Mutating a minibinder against a bacterial monooxygenase

The target is a bacterial antibiotic biosynthesis monooxygenase: MTGFDTTGRCREFTERLIGRPNPAATGARGRIKKGTNPMICRIWRGWTTPQNAAAYEEIVRGEVIPEIEARHIPGFRAIELMRRSLEDVVEFATIMWFVDIDAVKTFVGEDYETAHVPQRARNVLARFDERSAHYEILDRRDQFPTRA

The starting binder is: SFRDLGFSEKDARFVSMFVAFLVKNGLFEKNLSDEELVKAYREMAKENGRKPTQSLEALKKMVKAQKEFIENGFYI

The two are predicted to dock like this:
Amino acid sequence: MTGFDTTGRCREFTERLIGRPNPAATGARGRIKKGTNPMICRIWRGWTTPQNAAAYEEIVRGEVIPEIEARHIPGFRAIELMRRSLEDVVEFATIMWFVDIDAVKTFVGEDYETAHVPQRARNVLARFDERSAHYEILDRRDQFPTRA
Amino acid sequence: SFRDLGFSEKDARFVSMFVAFLVKNGLFEKNLSDEELVKAYREMAKENGRKPTQSLEALKKMVKAQKEFIENGFYI
């Protein structure tokens, strides 16, 4: 069954395989509650010893994040890598911003909360979140003073 | 990762677009027949104003690769 018509003949029936609302149509056709245009924030944390912190940061910044960016996932908006040092441990967190949960599922599949941590990272992590947290963003208020 | 499997950046972008289309339409976790997979691809191509030039075998490879990355890969 190699029945692709690569000669340019259009298989018009394939265009009806997936019915979907017209986003330009008003009201009745909204798919994701577009009135607020909600975004998803995905948060995952890992902890290292102070001695392993630099190695972990190099893995995430130098390898993991670039690999994620190279996938060009539609609806993936931003990633932040953060750190705070405590007495005996360094806490790292990533915050990823997606337009909706479908973008998250494109990233990691239907079981999107379960952490997937490679051996290189496991070798330097003391512990980590077994599940990534996902938040629906309900309100965002940028602070733009008008009386400067 | 896609680079380890020899995918170019252009290929990786296409795979992610196609997978996102499947996810949005509830098709990614299904066992699509060859005909259903081709139909989904052609609908996506039409919506993006493109001629559908990918072979069935290429589409199957891309979906399989993405599922393998999800099942065995690393994500934060």

All structures and effects here come from comparing computer predictions, and none is measured.

What happens with lysine in place of the binder's Gln66 and arginine in place of Phe74? The candidate ranks far worse than the starting design, with no reliable placement on the target. Gln66, in the third helix, had hydrogen-bonded to the target's Arg71 and Thr106 backbone, while Phe74, in the tail, lay against its Val64, Val117, Pro118 and Ala121. A positive charge plausibly suits neither an arginine neighbor nor a hydrophobic pocket.

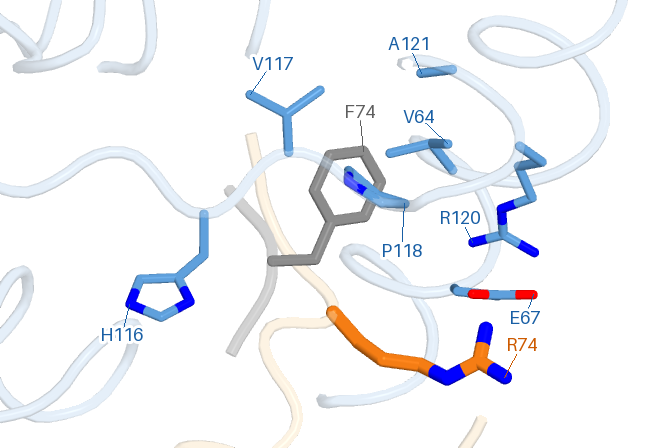
Arginine (orange) replaces Phe74 (gray) near the target's Val64, Val117, Pro118 and Ala121 (blue). Only one of the repeated predictions is pictured each time, with dashes for its possible hydrogen bonds; the text follows the consensus of the predictions, so the two can differ.

Suppose we put lysine in place of Ser1, glycine in place of Lys39 and aspartate in place of Glu43? The ranking is essentially unchanged. Lys1 still meets the target's Glu67 but nears its like-charged Arg120. In the second helix, neither old residue had a lasting contact; now Gly39 grazes the target's Thr14, and Asp43 hydrogen-bonds to it and touches its Arg11. Gains and costs may cancel, and the starting design remains the incumbent, our best so far.

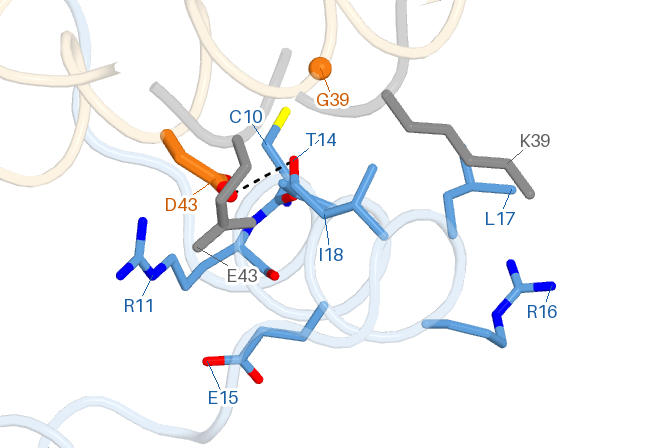
Aspartate replaces Glu43 and glycine replaces Lys39, near the target's Arg11 and Thr14.

How about isoleucine in place of Val38, in that same helix? Predicted affinity is higher, and this becomes the incumbent. Neither side chain has a steady hold on the target, but the binder shifts and its Glu36 gains a salt bridge with the target's Arg9. The benefit is presumably indirect.

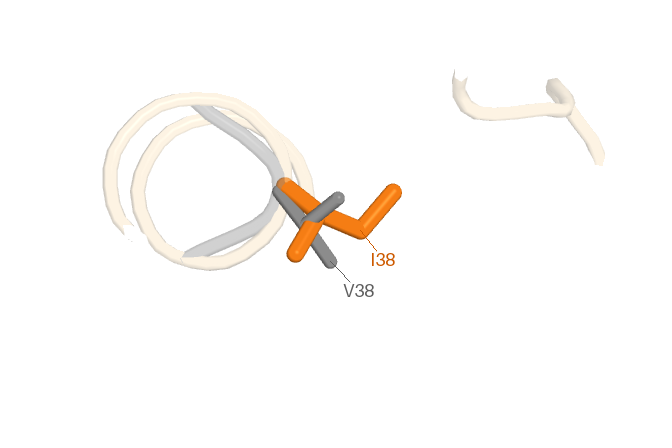
Isoleucine replaces Val38, with the old binder overlaid on the new pose and no target residue nearby.

What does phenylalanine do in place of Leu27, in a binder loop? It is predicted to bind worse, so leucine stays. Both side chains rest on the target's Phe13, but the salt bridge from the binder's Glu36 disappears. The ring may simply add bulk without improving the fit.

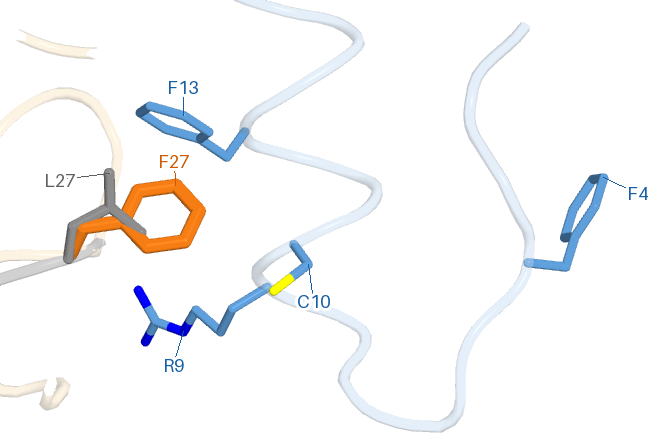
Phenylalanine replaces Leu27 beside the target's Phe13 and Arg9.

And glycine in place of Ser16, with threonine in place of Ile76? The pair ranks better, and both are carried forward. In the first helix, Gly16 gives up serine's hydrogen bond to the target's Arg71 backbone and only brushes the surface. At the binder's tip, Thr76 sheds several hydrophobic contacts, keeps the target's Trp44 and Arg42, and adds hydrogen bonds to its Thr94 and Ser132. A small polar residue may suit those hydroxyl-bearing neighbors, though either mutation could be responsible. The Glu36 bridge is lost again, so it is evidently dispensable.

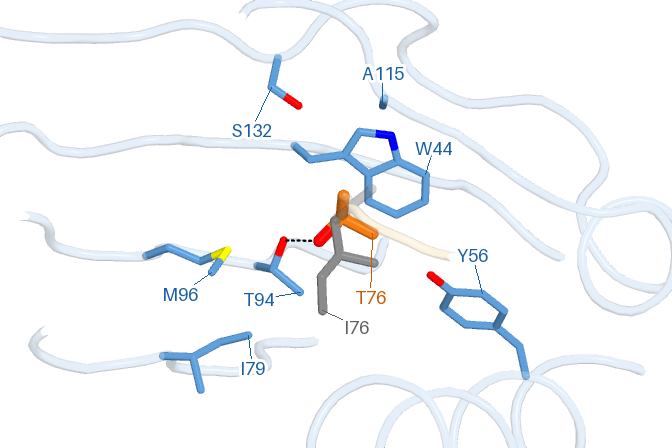
Threonine replaces Ile76 among the target's Trp44, Thr94 and Ser132.

Where do we land with lysine in place of Phe2, isoleucine in place of Gly16 and leucine in place of Asn72? By the model, this candidate is far less likely to bind, and its position is uncertain. Phe2 had rested on the target's Arg71, which lysine could repel, and isoleucine may crowd the spot glycine occupied beside that arginine. Asn72 had only skimmed the target's His116. We cannot separate the effects, and keep none of the mutations.

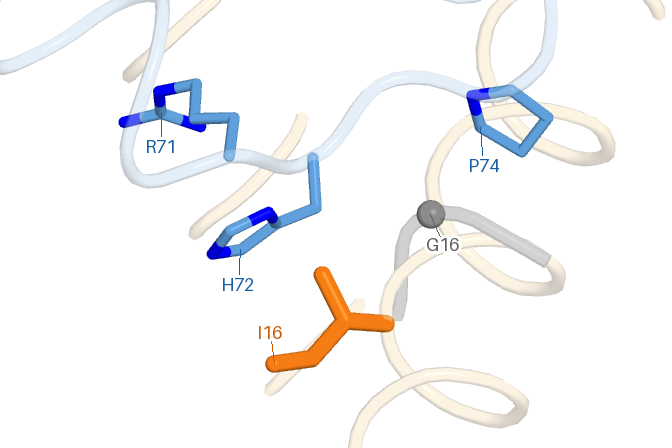
Isoleucine replaces Gly16 near the target's Arg71, His72 and Pro74, overlaid on the earlier pose.

What follows from glycine in place of Val23 and leucine in place of Tyr75? Predicted affinity is far lower, and no trustworthy pose emerges. Val23, in the first helix, had leaned on the target's Asp102 and Lys105. Tyr75 had covered its Phe107, Val108, Ala115 and His116, pairing backbones with the last. Both mutations remove contact surface, and glycine may also loosen the helix, so the incumbent stands.

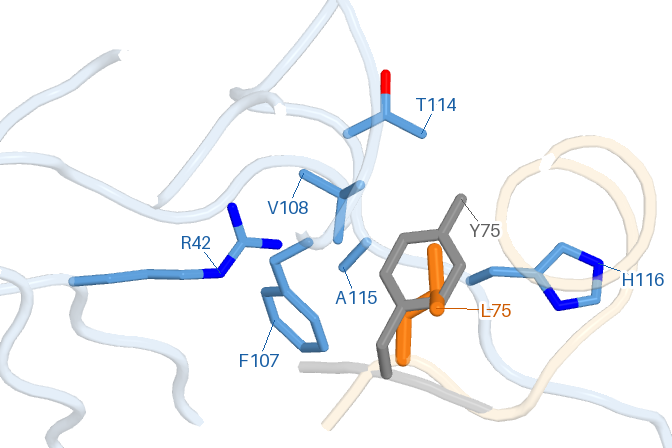
Leucine replaces Tyr75 near the target's Phe107, Val108 and His116, overlaid on the earlier pose.

Now, what of tryptophan in place of Phe69, lysine in place of Glu71 and phenylalanine in place of Tyr75? The candidate ranks about level with the incumbent and is not kept. In the third helix, Trp69 retains the target's Arg71 and Phe107, adds its Ile68 and hydrogen-bonds to its Glu67. The binder's Lys71 and Phe75 lose their backbone bonds to the target's His116, and Phe75 moves into the pocket around its Val64, Pro118 and Ala121. A similar ranking can conceal a rearranged interface.

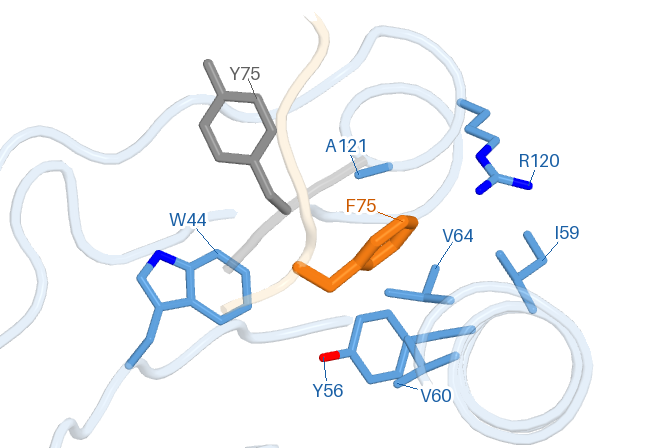
Phenylalanine replaces Tyr75, shown with the target's Tyr56, Ile59, Val64 and Ala121.

So what does phenylalanine in place of Tyr75 do alone? It ranks far worse and is dropped. This time the ring stays by the target's Phe107, Val108 and His116, losing only Ala115. The binder shifts, however: its Gln66 loses hydrogen bonds to the target's backbone, and its Phe69 leaves the target's Phe107. Tyrosine's hydroxyl seems to matter, though no hydrogen bond of its own explains why. The accompanying mutations apparently compensated last time.

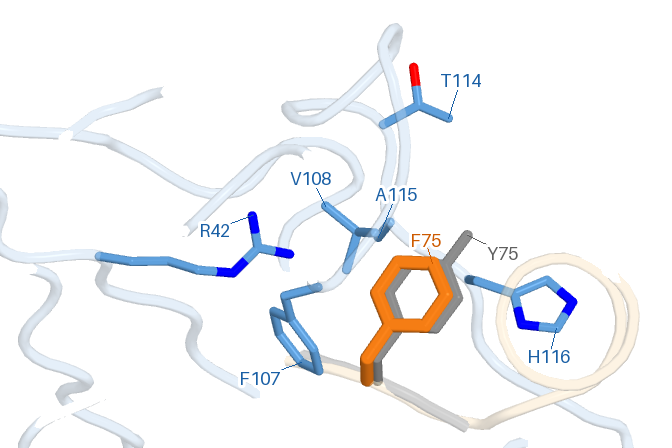
Phenylalanine replaces Tyr75 beside the target's Phe107, Val108, Ala115 and His116.

How does glutamate fare in place of Phe69? It is predicted to bind much worse, and the incumbent holds. Glu69 still touches the target's Arg71, but loses its Phe107 and sits near its negative Glu67. Repulsion and lost aromatic packing probably outweigh any attraction to the arginine.

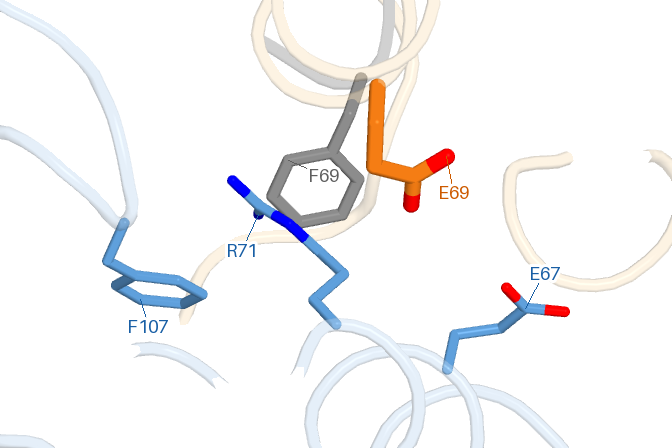
Glutamate replaces Phe69 among the target's Glu67, Arg71 and Phe107.

What about isoleucine in place of Val23? Predicted affinity is much lower, so valine stays. Ile23 keeps the target's Lys105 but trades its Asp102 for Thr106. Elsewhere, the binder's Arg13 and Glu29 lose the target's His72 and Glu110, although the binder's first residues gain contacts. The fit may be tight, but these changes hardly explain so large a drop.

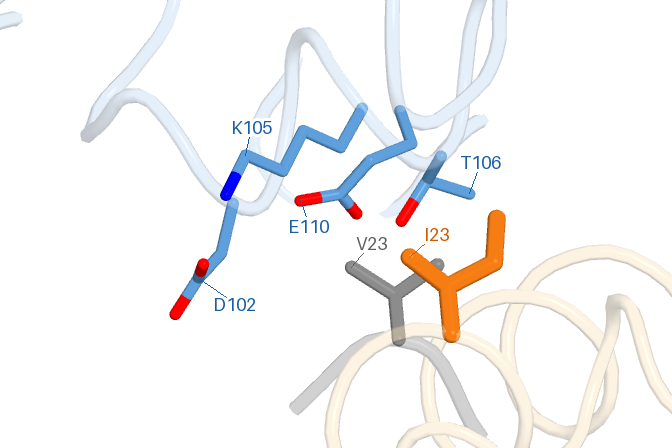
Isoleucine replaces Val23 near the target's Asp102, Lys105 and Thr106.

Take asparagine in place of Gly73 and phenylalanine in place of Thr76: what then? This candidate ranks worse and is set aside. Asn73 preserves the backbone bond to the target's His116. Phe76 reaches the target's Val60, Val64, Ile68 and Ile79 but forfeits the hydrogen bond to its Thr94, and the binder's Gln66 loses its bond to the target's Arg71. Extra bulk in the tail may displace the neighboring helix.

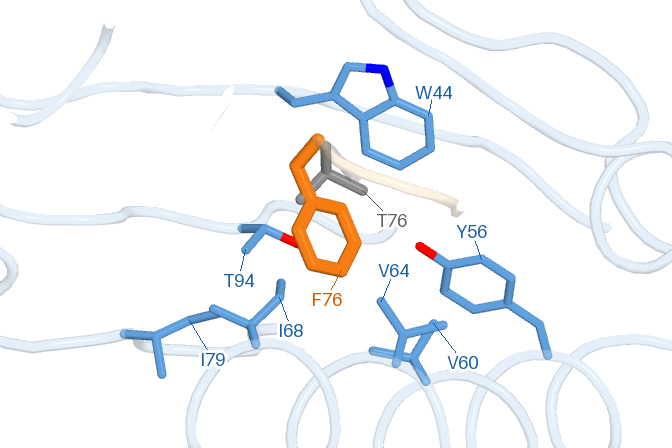
Phenylalanine replaces Thr76 among the target's Trp44, Val64, Ile68 and Thr94.

What comes of tyrosine in place of Phe2, histidine in place of Ala20 and tryptophan in place of Phe69? The model makes this candidate more likely to bind, and it becomes the incumbent. Tyr2 keeps its predecessor's contacts and adds the target's Ala70. His20, in the first helix, still meets the target's Pro74 and Thr106, now hydrogen-bonding to the latter and reaching its Asp102. Trp69 again adds the target's Ile68 and a hydrogen bond to its Glu67. Rings that both pack and hydrogen-bond seem suited to this partly polar surface, though no single mutation can take the credit.

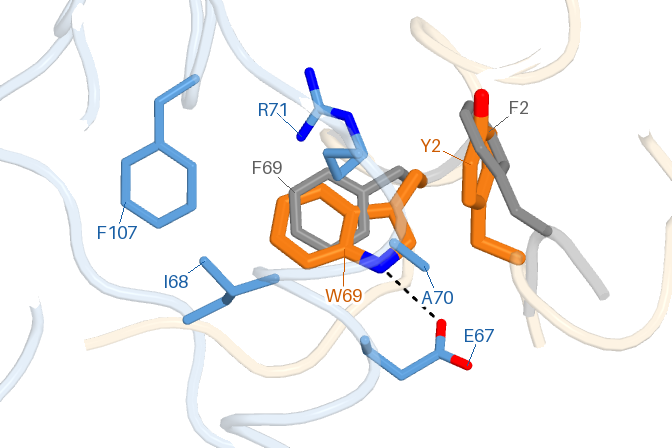
Tryptophan replaces Phe69 and tyrosine replaces Phe2 near the target's Glu67, Ala70 and Arg71, with the old binder overlaid on the new pose.

What does phenylalanine bring in place of Lys30? Predicted affinity is about the same, and lysine stays. This loop position had no persistent partner and now touches the target's Phe13. Meanwhile the binder's Ser1 and Tyr2 lose hydrogen bonds to the target's Glu67, perhaps offsetting the gain.

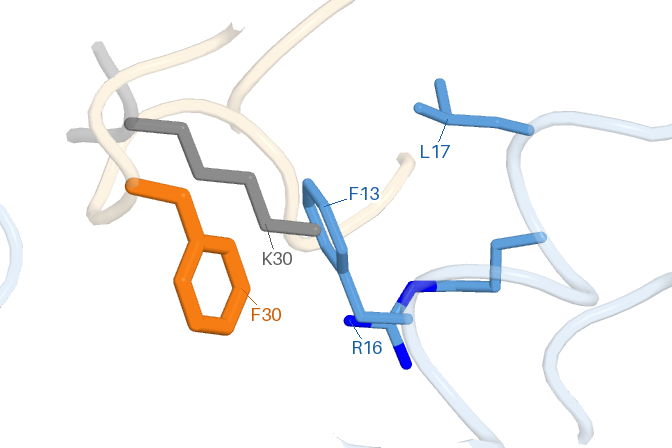
Phenylalanine replaces Lys30 beside the target's Phe13.

And if we try glutamine in place of Gly16, with leucine in place of Tyr75? The candidate is predicted to bind worse, leaving the incumbent in place. Gln16 hydrogen-bonds to the target's Arg71 and touches its Ile73, while the binder's Tyr2 loses that arginine, possibly displaced. Leu75 keeps the backbone pairing with the target's His116 but, like phenylalanine earlier, misses its Ala115. Either mutation could be the cause.

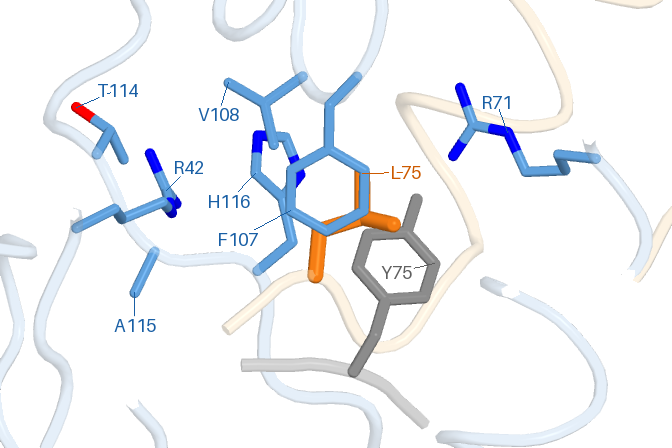
Leucine replaces Tyr75 near the target's Phe107, Val108, Ala115 and His116.

What is the effect of asparagine in place of Ser1, glutamine in place of Phe21 and glycine in place of Glu29? Together they rank far worse and are discarded. Asn1 loses serine's hydrogen bond to the target's Glu67, and Gly29 loses hold of its Glu110. Neither residue at binder position 21 makes steady contact, but phenylalanine may support the binder's own fold.

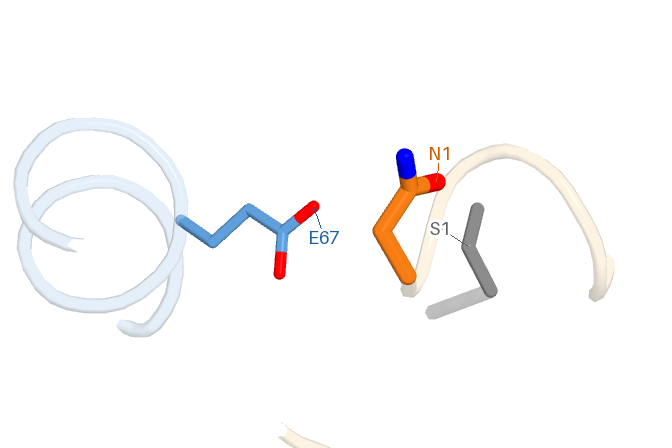
Asparagine replaces Ser1 beside the target's Glu67, with the old binder overlaid on the new pose.

The best design therefore carries Tyr2, Gly16, His20, Ile38, Trp69 and Thr76. It ranks far better than the start, with a confidently predicted interface.

Its sequence is: SYRDLGFSEKDARFVGMFVHFLVKNGLFEKNLSDEELIKAYREMAKENGRKPTQSLEALKKMVKAQKEWIENGFYT

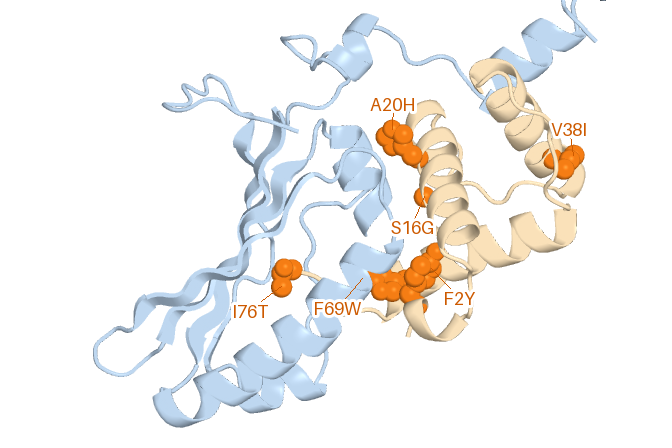
The final complex, with the target pale blue, the binder pale orange and the mutated side chains as orange spheres.

What, then, does this target want? The predictions favor a binder tail with Phe74 in the hydrophobic pocket around the target's Val64 and Pro118, Tyr75 lying on its Phe107 and pairing backbones with its His116, and a small polar Thr76 by its Thr94. Around the target's Glu67 and Arg71, they favor the binder's Gln66 as a hydrogen-bonding partner and aromatic rings at positions 2 and 69. Facing the target's Asp102 to Thr106, they favor His20 and a compact Val23, with glycine nearby at 16 and isoleucine away from the interface at 38. Many of these preferences rest on combined mutations. The clearest things to avoid are a negative charge at binder position 69, removing the hydroxyl from Tyr75, and extra bulk at 23 or 27; positive charge at 2, 66 or 74 is also suspect.